A strand-borne tryptophan, flanked in sequence by a glutamate and a lysine, marks the site studied here on a GNAT-family acetyltransferase from Pseudomonadota. The binder is a 123-residue nanobody. All structures and outcomes described are model predictions, not experimental results.

Target sequence: MLQRTPLATEAMYLMMRRVFADMGYRRYEWKCDALNAPSRAAATRLGFQFEGIFRQALVYKGRNRDTAWFSIIDAEWPALQTAFEKWLAPENFDKDGQQIRRLADFR

Starting nanobody: EVQLVESGGGLVQPGGSLRLSCAASGFTFSDYSMSWVRQAPGKGLEWIGTILVGGATLYNPSLKSLVTISRDNSKNTLYLQMNSLRAEDTATYYCAATPANTITFDPLILFYWGQGTTVTVSS

Backbone model:
């Protein structure tokens, strides 16, 4: 599962920047098991908005499984980019490497 | 037709190393995020890691020290380097592809899959 580390967060930021700024996409999707609370929390932390549940989207080990869908759209990216850059700045981390303010607090 | 073909599996002793390859065709390789997933005998699918379109890599935290994922877009090839192999690393290893604008680390949601290559770690 995706960790909340500065390294992992920066990797996600760089991918989002490439997708929106360099490749010109209008929408970036996040999908996971609807019951995967950690993945849903990660999507929310990174600024994805919940769109809905695809009911019985697939079958695994004889059971139906729902998929949660989240997205970021191009109109939202400039504000998110600023939030990522402020969160990733060295001044947001103490001597032990712990964040001073949360990513959500910059949005 | 999209194809992902893994190779490089086989028998390896504990403590050994192995490099797996995944040859891709039928899509624009450089526009896809590429993932490695494994399935040990009798177990569910376990995500190993993903290399994103821009080259950044994300790893399953439990495997991060053991694996390195890389890609060569000029050869349409994805690689998995595995070191310090243990018996619990015995599994079928799959590569998978997802469009650049979709993020998922859930093995059941990945778009295209290879047939897998088997790695057996045994003395």
């Amino acid at each position: 599962m995706l960790q909340r580390t500065p390294l992992a967060t920066e990797a996600m930021y760089l991918m989002m920047r490439r997708v929106f700024a360099d490749m010109g996409y209008r929408r970036y999707e996040w999908k996971c098991d609807a019951l995967n609370a950690p993945s849903r929390a990660a999507a929310t932390r990174l600024g994805f908005q919940f769109e809905g549940i695809f009911r019985q989207a697939l079958v695994y080990k004889g059971r139906n499984r729902d998929t949660a869908w989240f997205s970021i759209i191009d109109a939202e990216w400039p504000a998110l980019q600023t939030a990522f850059e402020k969160w990733l700045a060295p001044e947001n981390f103490d001597k032990d490497g712990q964040q001073i303010r949360r990513l959500a607090d910059f949005r | 037709e999209v194809q992902l073909v893994e190779s490089g599996g086989g028998l390896v002793q504990p403590g050994g190393s192995l490099r797996l390859s995944c040859a891709a065709s039928g899509f624009t390789f450089s526009d896809y995020s590429m993932s490695w997933v494994r399935q040990a005998p009798g177990k569910g699918l376990e995500w190993i890691g993903t290399i994103l379109v821009g080259g950044a890599t994300l790893y399953n935290p439990s495997l991060k020290s053991l694996v390195t994922i890389s890609r060569d877009n000029s050869k349409n090839t994805l690689y998995l380097q595995m070191n310090s192999l243990r018996a619990e690393d015995t599994a079928t290893y799959y590569c998978a592809a997802t469009p650049a604008n979709t993020i998922t680390f859930d093995p059941l949601i990945l778009f295209y899959w290879g047939q897998g290559t088997t790695v057996t770690v045994s003395s």

Numbering is sequential along each chain, not by an antibody scheme, and residues belong to the binder unless assigned to the target. CDR3 pairs its backbone with target E29 and K31 and sets I103 and F105 against target W30, while CDR2 covers a neighbouring helical surface. The starting design serves as the current lead until a mutant outranks it.

## Mutant 1

Where L52→F + L108→E is introduced, predicted affinity falls sharply. In the current lead, L52 in CDR2 touches target M15, and L108 in CDR3 rests on target L58, Y60 and R65. The mutant cannot be placed reliably, so contacts do not explain the loss.

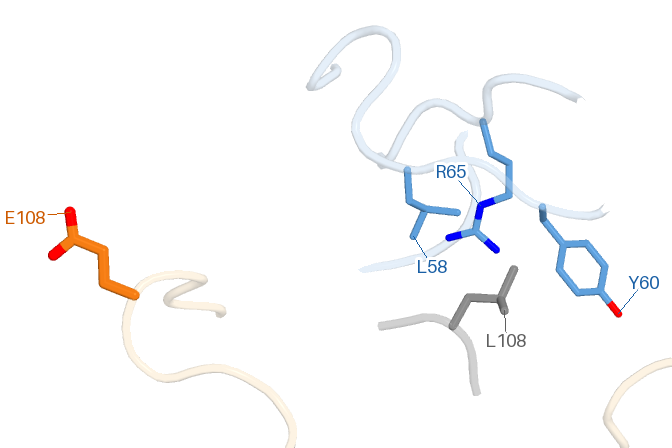
L108→E overlaid on the earlier pose, with the old side chain gray, the new one orange and target L58, Y60 and R65 blue. Each close-up shows one of several predicted models, with close polar atoms joined by dashes; a bond that most other predictions lack is treated as absent in the text.

## Mutant 2

G54→D + A100→R is flagged as probably binding far more loosely than the current lead. G54 in CDR2 grazes target M15 and R18, and A100 in CDR3 meets target M23. Larger, charged side chains may fit poorly beside these methionines, although no dependable structure shows this.

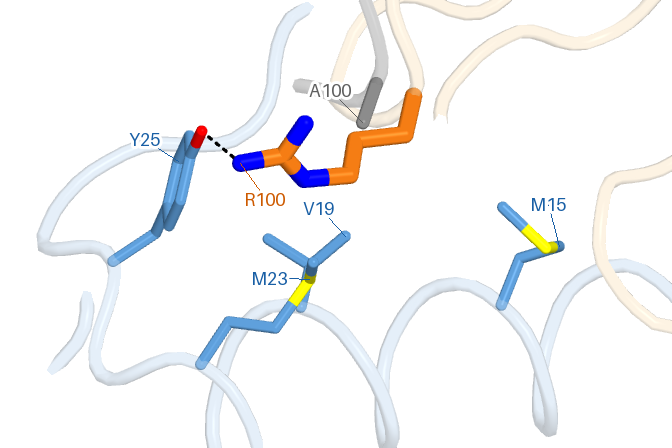
A100→R near target M15, V19, M23 and Y25.

## Mutant 3

The expected effect of N101→V + L108→Q is much weaker binding. N101 in CDR3 lies against target Y25 and Y28 and hydrogen-bonds to the target R27 backbone. Valine has no polar side chain for that role, while glutamine makes position 108 more polar. Either could matter, and the new pose is uncertain.

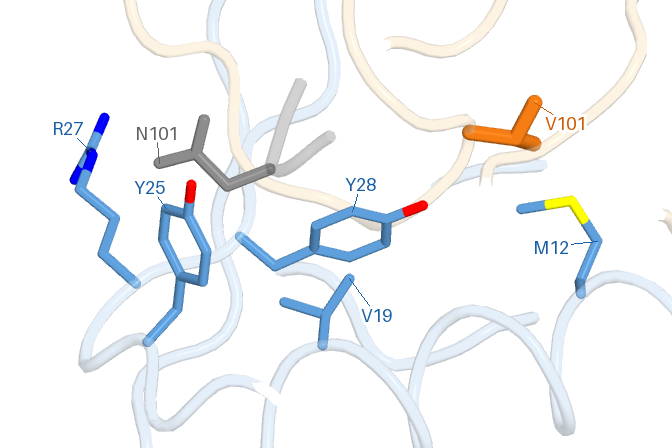
N101→V overlaid on the earlier pose, near target Y25, R27 and Y28.

## Mutant 4

With A100→W + F111→M, computed affinity drops steeply. A100 contacts target M23, whereas F111 in CDR3 only brushes target K31. An indole may be too large for the alanine's place, but without a credible pose this remains an inference.

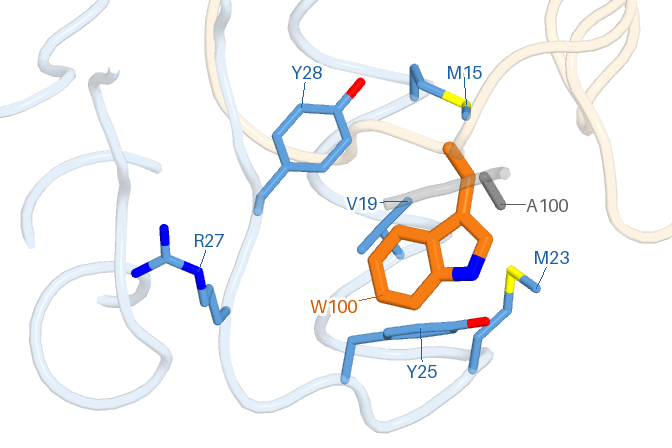
A100→W overlaid on the earlier pose, near target V19, M23 and Y25.

## Mutant 5

The prediction marks V53→W + I103→Y as much looser than the current lead. V53 in CDR2 meets target M15 and R18, and I103 nestles among target M12, Y28 and W30 while pairing with the strand. Large rings could crowd either patch, though the mutant's placement is unresolved.

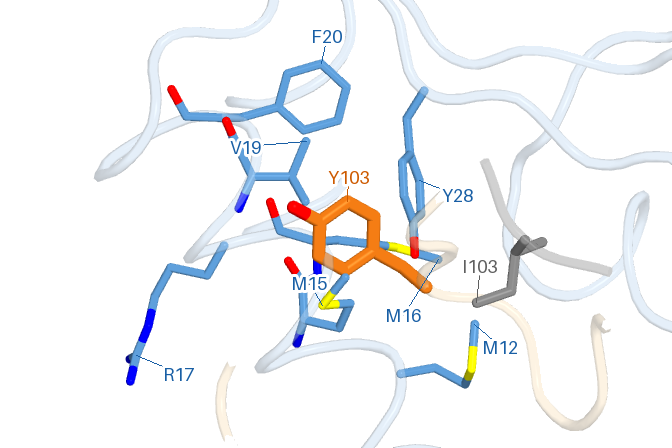
I103→Y overlaid on the earlier pose, near target M12, M15 and Y28.

## Mutant 6

The modelled effect of L58→M + L108→W is a severe weakening of binding. Binder L58 in CDR2 covers target L2 and A8, and L108 lies by target Y60 and R65. No reliable complex emerges, suggesting that hydrophobic character alone does not make these replacements suitable.

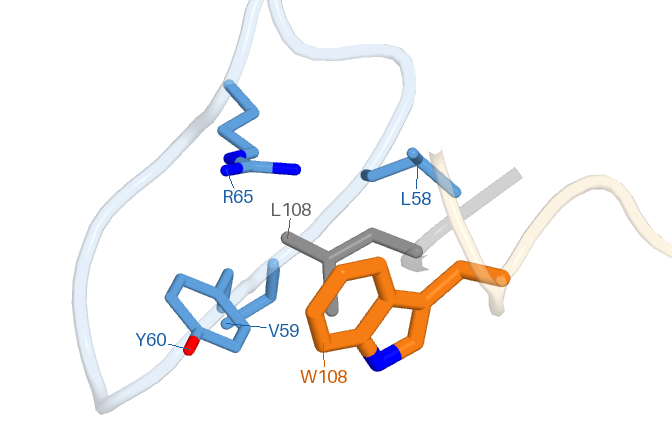
L108→W near target L58, V59, Y60 and R65.

## Mutant 7

Where L52→F + I109→D is made, predicted affinity climbs. F52 keeps the contact with target M15. In CDR3, I109 touches target K31 and C32, whereas D109 retains the lysine contact and forms a salt bridge with target R65. Charge pairing plausibly outweighs lost packing by V53 on target M15 and by L108 on target R65, but neither substitution is tested alone. Both are carried forward.

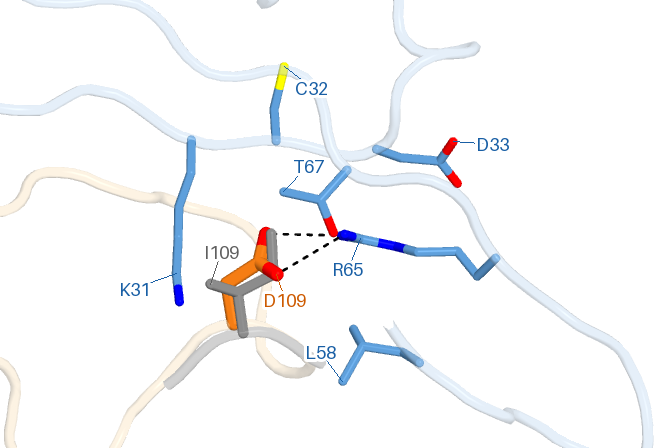
I109→D near target K31, C32 and R65.

## Mutant 8

D31→N + L108→W is predicted to bind far more loosely than the current lead. N31 in CDR1 still touches target M23, and W108 keeps target Y60 while adding target R65. These contacts do not account for the loss, although W108 also accompanies the poor result of mutant 6.

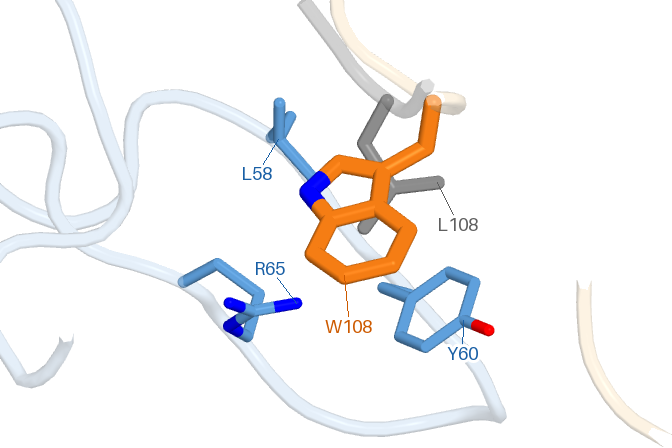
L108→W beside target L58, Y60 and R65.

## Mutant 9

The expected result of F52→W + G54→N + D109→R is much weaker binding. The first two substitutions add bulk near target M15 and R18. The third replaces the acidic partner of target R65 with a positive charge, also close to target K31. Repulsion is plausible, but there is no trustworthy pose to confirm it.

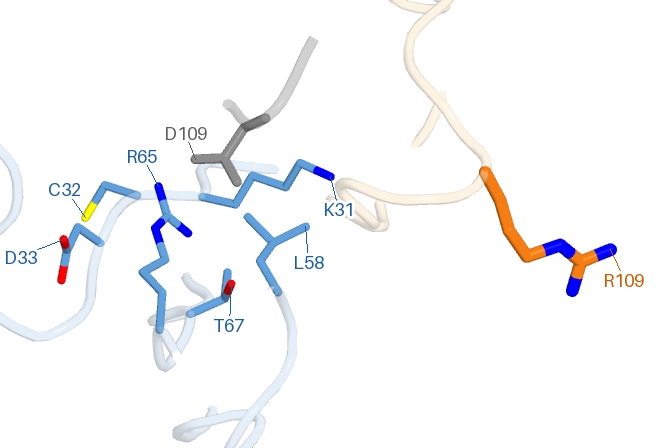
D109→R overlaid on the earlier pose, near target K31, D33 and R65.

## Mutant 10

With L58→F + T102→Q, computed affinity rises. F58 keeps target L2, A11 and M12 but releases target A8. Q102 in CDR3 preserves the hydrogen bond to target E29 and adds packing there, while framework L45 gains packing and a backbone hydrogen bond with target Y60. A closer overall fit may explain the gain, and both substitutions enter the current lead.

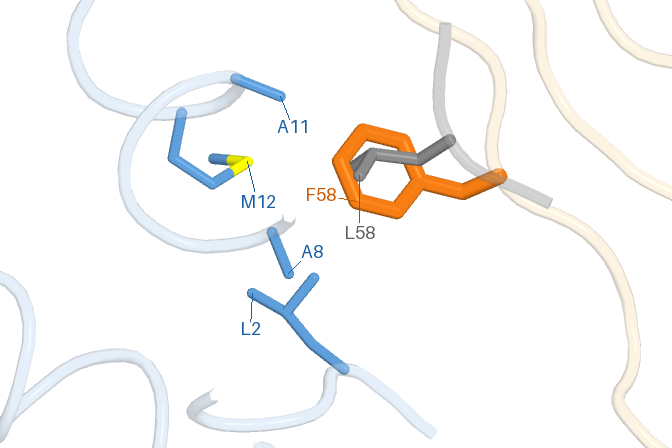
L58→F near target L2, A8, A11 and M12.

## Mutant 11

D31→S + F58→L is flagged as probably looser in the modelled complex. Serine scarcely reaches target M23, on which D31 rests, and leucine trades target M12 for target A8. L45 also loses hold of target Y60. The smaller side chains may cover the site less well in this background.

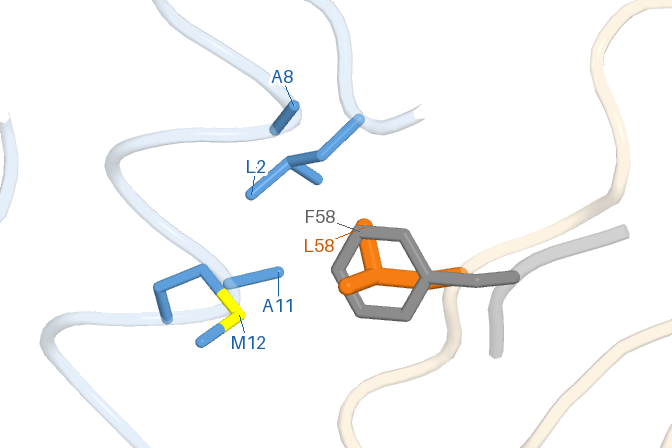
F58→L near target L2, A8, A11 and M12.

## Mutant 12

The predicted effect of D31→W + N101→K is that binding weakens. W31 reaches target Y25 as well as M23. K101 keeps the backbone pairing with target E29 but loses the asparagine's contact with target Y28 and hydrogen bond to target R27. The added aromatic contact apparently does not compensate.

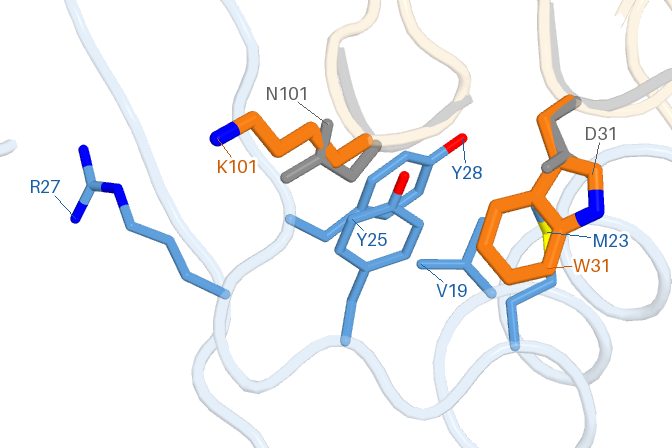
N101→K + D31→W near target M23, Y25, R27 and Y28.

## Mutant 13

Where D31→W + A100→Y is made, modelled affinity plunges. Both positions still touch target M23, and Y100 adds packing and a hydrogen bond with target Y25. However, N101 loses its bond to the target R27 backbone, and L45 leaves target Y60. The larger rings may gain local contacts by displacing the rest of the binder.

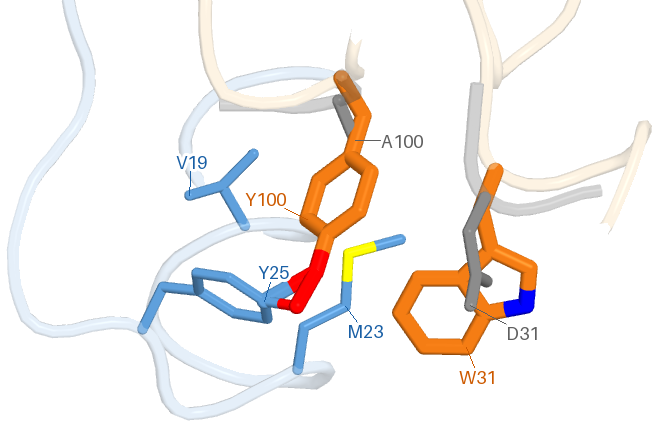
A100→Y + D31→W near target V19, M23 and Y25.

## Mutant 14

F29→I + Q102→T is predicted to be about level with the current lead, which is retained. Position 29 in CDR1 makes no persistent target contact in either form. T102, like glutamine, hydrogen-bonds to target E29, but leans on target K31 instead. Either polar side chain seems adequate here.

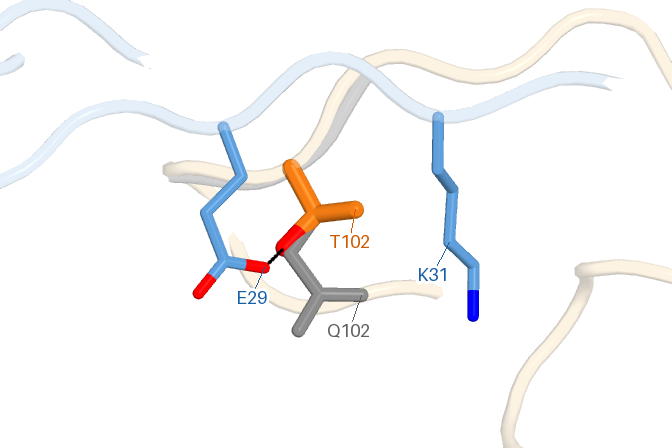
Q102→T near target E29 and K31.

## Mutant 15

The expected effect of S33→N + I103→L is neither stronger nor weaker binding. Neither residue at CDR1 position 33 engages the target steadily. L103 preserves the strand pairing and the contacts with target Y28 and W30, exchanging target F48 for M12. A similarly sized aliphatic residue appears tolerated, but the pair is not adopted.

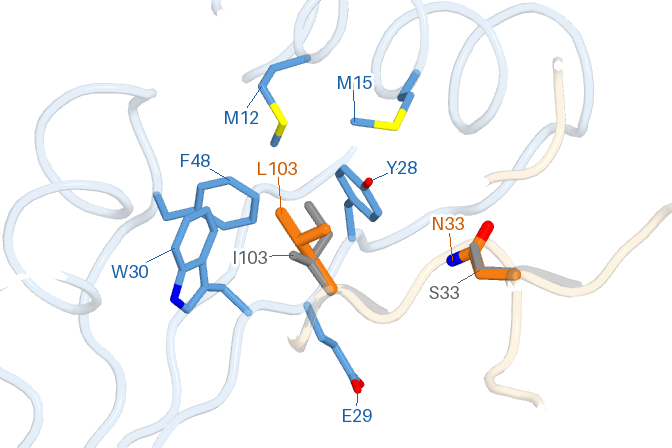
I103→L + S33→N with target M12, Y28, W30 and F48.

## Mutant 16

With Q102→T + L108→E + F111→D, predicted affinity increases. E108 keeps leucine's packing on target Y60 and R65 and adds a salt bridge to that arginine, despite lying near acidic target D33. D111 forms a salt bridge with target K31 where F111 makes no lasting contact, and T102 still bonds to target E29. All three are carried forward.

Better charge complementarity is a reasonable explanation. Yet F52 and E108, both present here, fare very poorly together in mutant 1, so their effect appears to depend on the surrounding sequence.

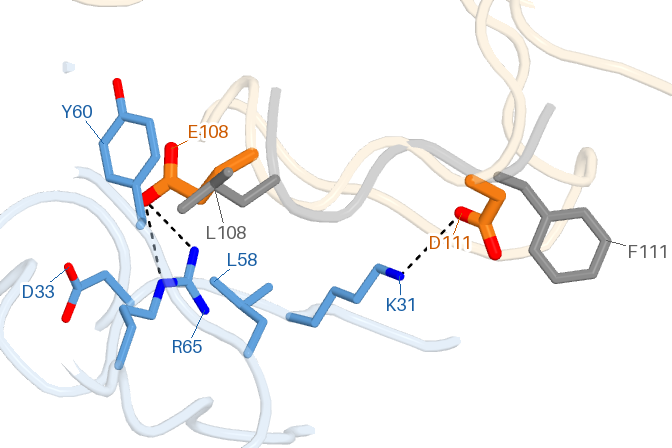
L108→E + F111→D near target K31, D33, Y60 and R65.

## Mutant 17

The prediction flags D31→S + F58→L + N101→D as probably indistinguishable from the current lead, which stays. S31 loses target M23, while L58 keeps all of phenylalanine's partners. D101 retains backbone pairing but gives up target Y28 and R27 and brings a like charge near target E29. New contacts from F52 and I103 to target M12, and from A56 to target A11, may offset these losses.

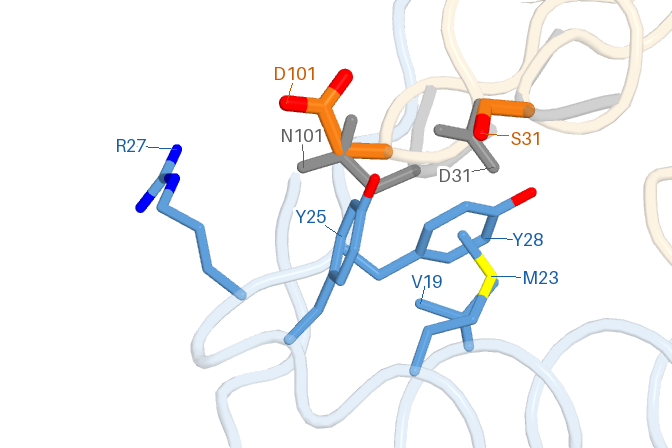
N101→D + D31→S near target M23, Y25, R27 and Y28.

## Overall design and target preferences

Mutant 16 is the best design and is predicted to bind far better than the start, from which it differs by L52→F + L58→F + L108→E + I109→D + F111→D.

Final sequence: EVQLVESGGGLVQPGGSLRLSCAASGFTFSDYSMSWVRQAPGKGLEWIGTIFVGGATFYNPSLKSLVTISRDNSKNTLYLQMNSLRAEDTATYYCAATPANTITFDPEDLDYWGQGTTVTVSS

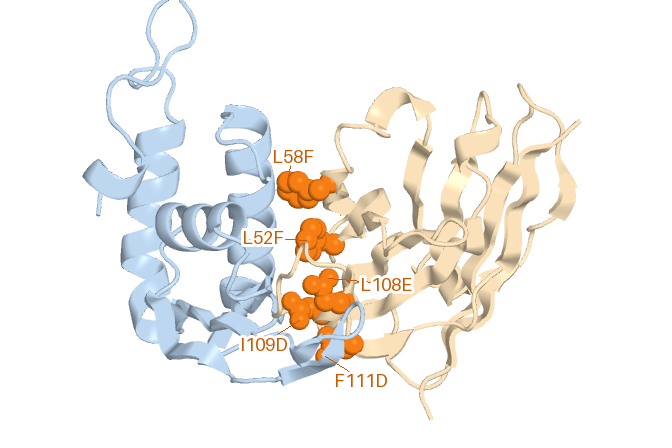
The final complex, with the target pale blue, the binder pale orange and the side chains that differ from the start shown as orange spheres.

The predictions favor a CDR3 that pairs with the target strand at E29 and K31. Position 103 suits isoleucine or leucine against target Y28 and W30, and position 102 suits threonine or glutamine bonded to target E29. Asparagine at 101 adds a bond to target R27, although aspartate is tolerated in one combination. Acidic residues at 106, 108, 109 and 111 complement target R65 and K31, with E108 favored only in a design that also has D109 and D111.

On the helical surface, the predictions favor hydrophobic residues at 52, 53 and 58. The best design has phenylalanine at 52 and 58, although leucine at 58 serves in some backgrounds. Large residues at 100, valine or lysine at 101, tyrosine at 103, arginine at 109 and tryptophan at 31, 52, 53 or 108 occur only in poorer mutants. None is tested alone, but together they argue for keeping position 100 small, matching the basic patch and avoiding bulk added merely to make more contacts.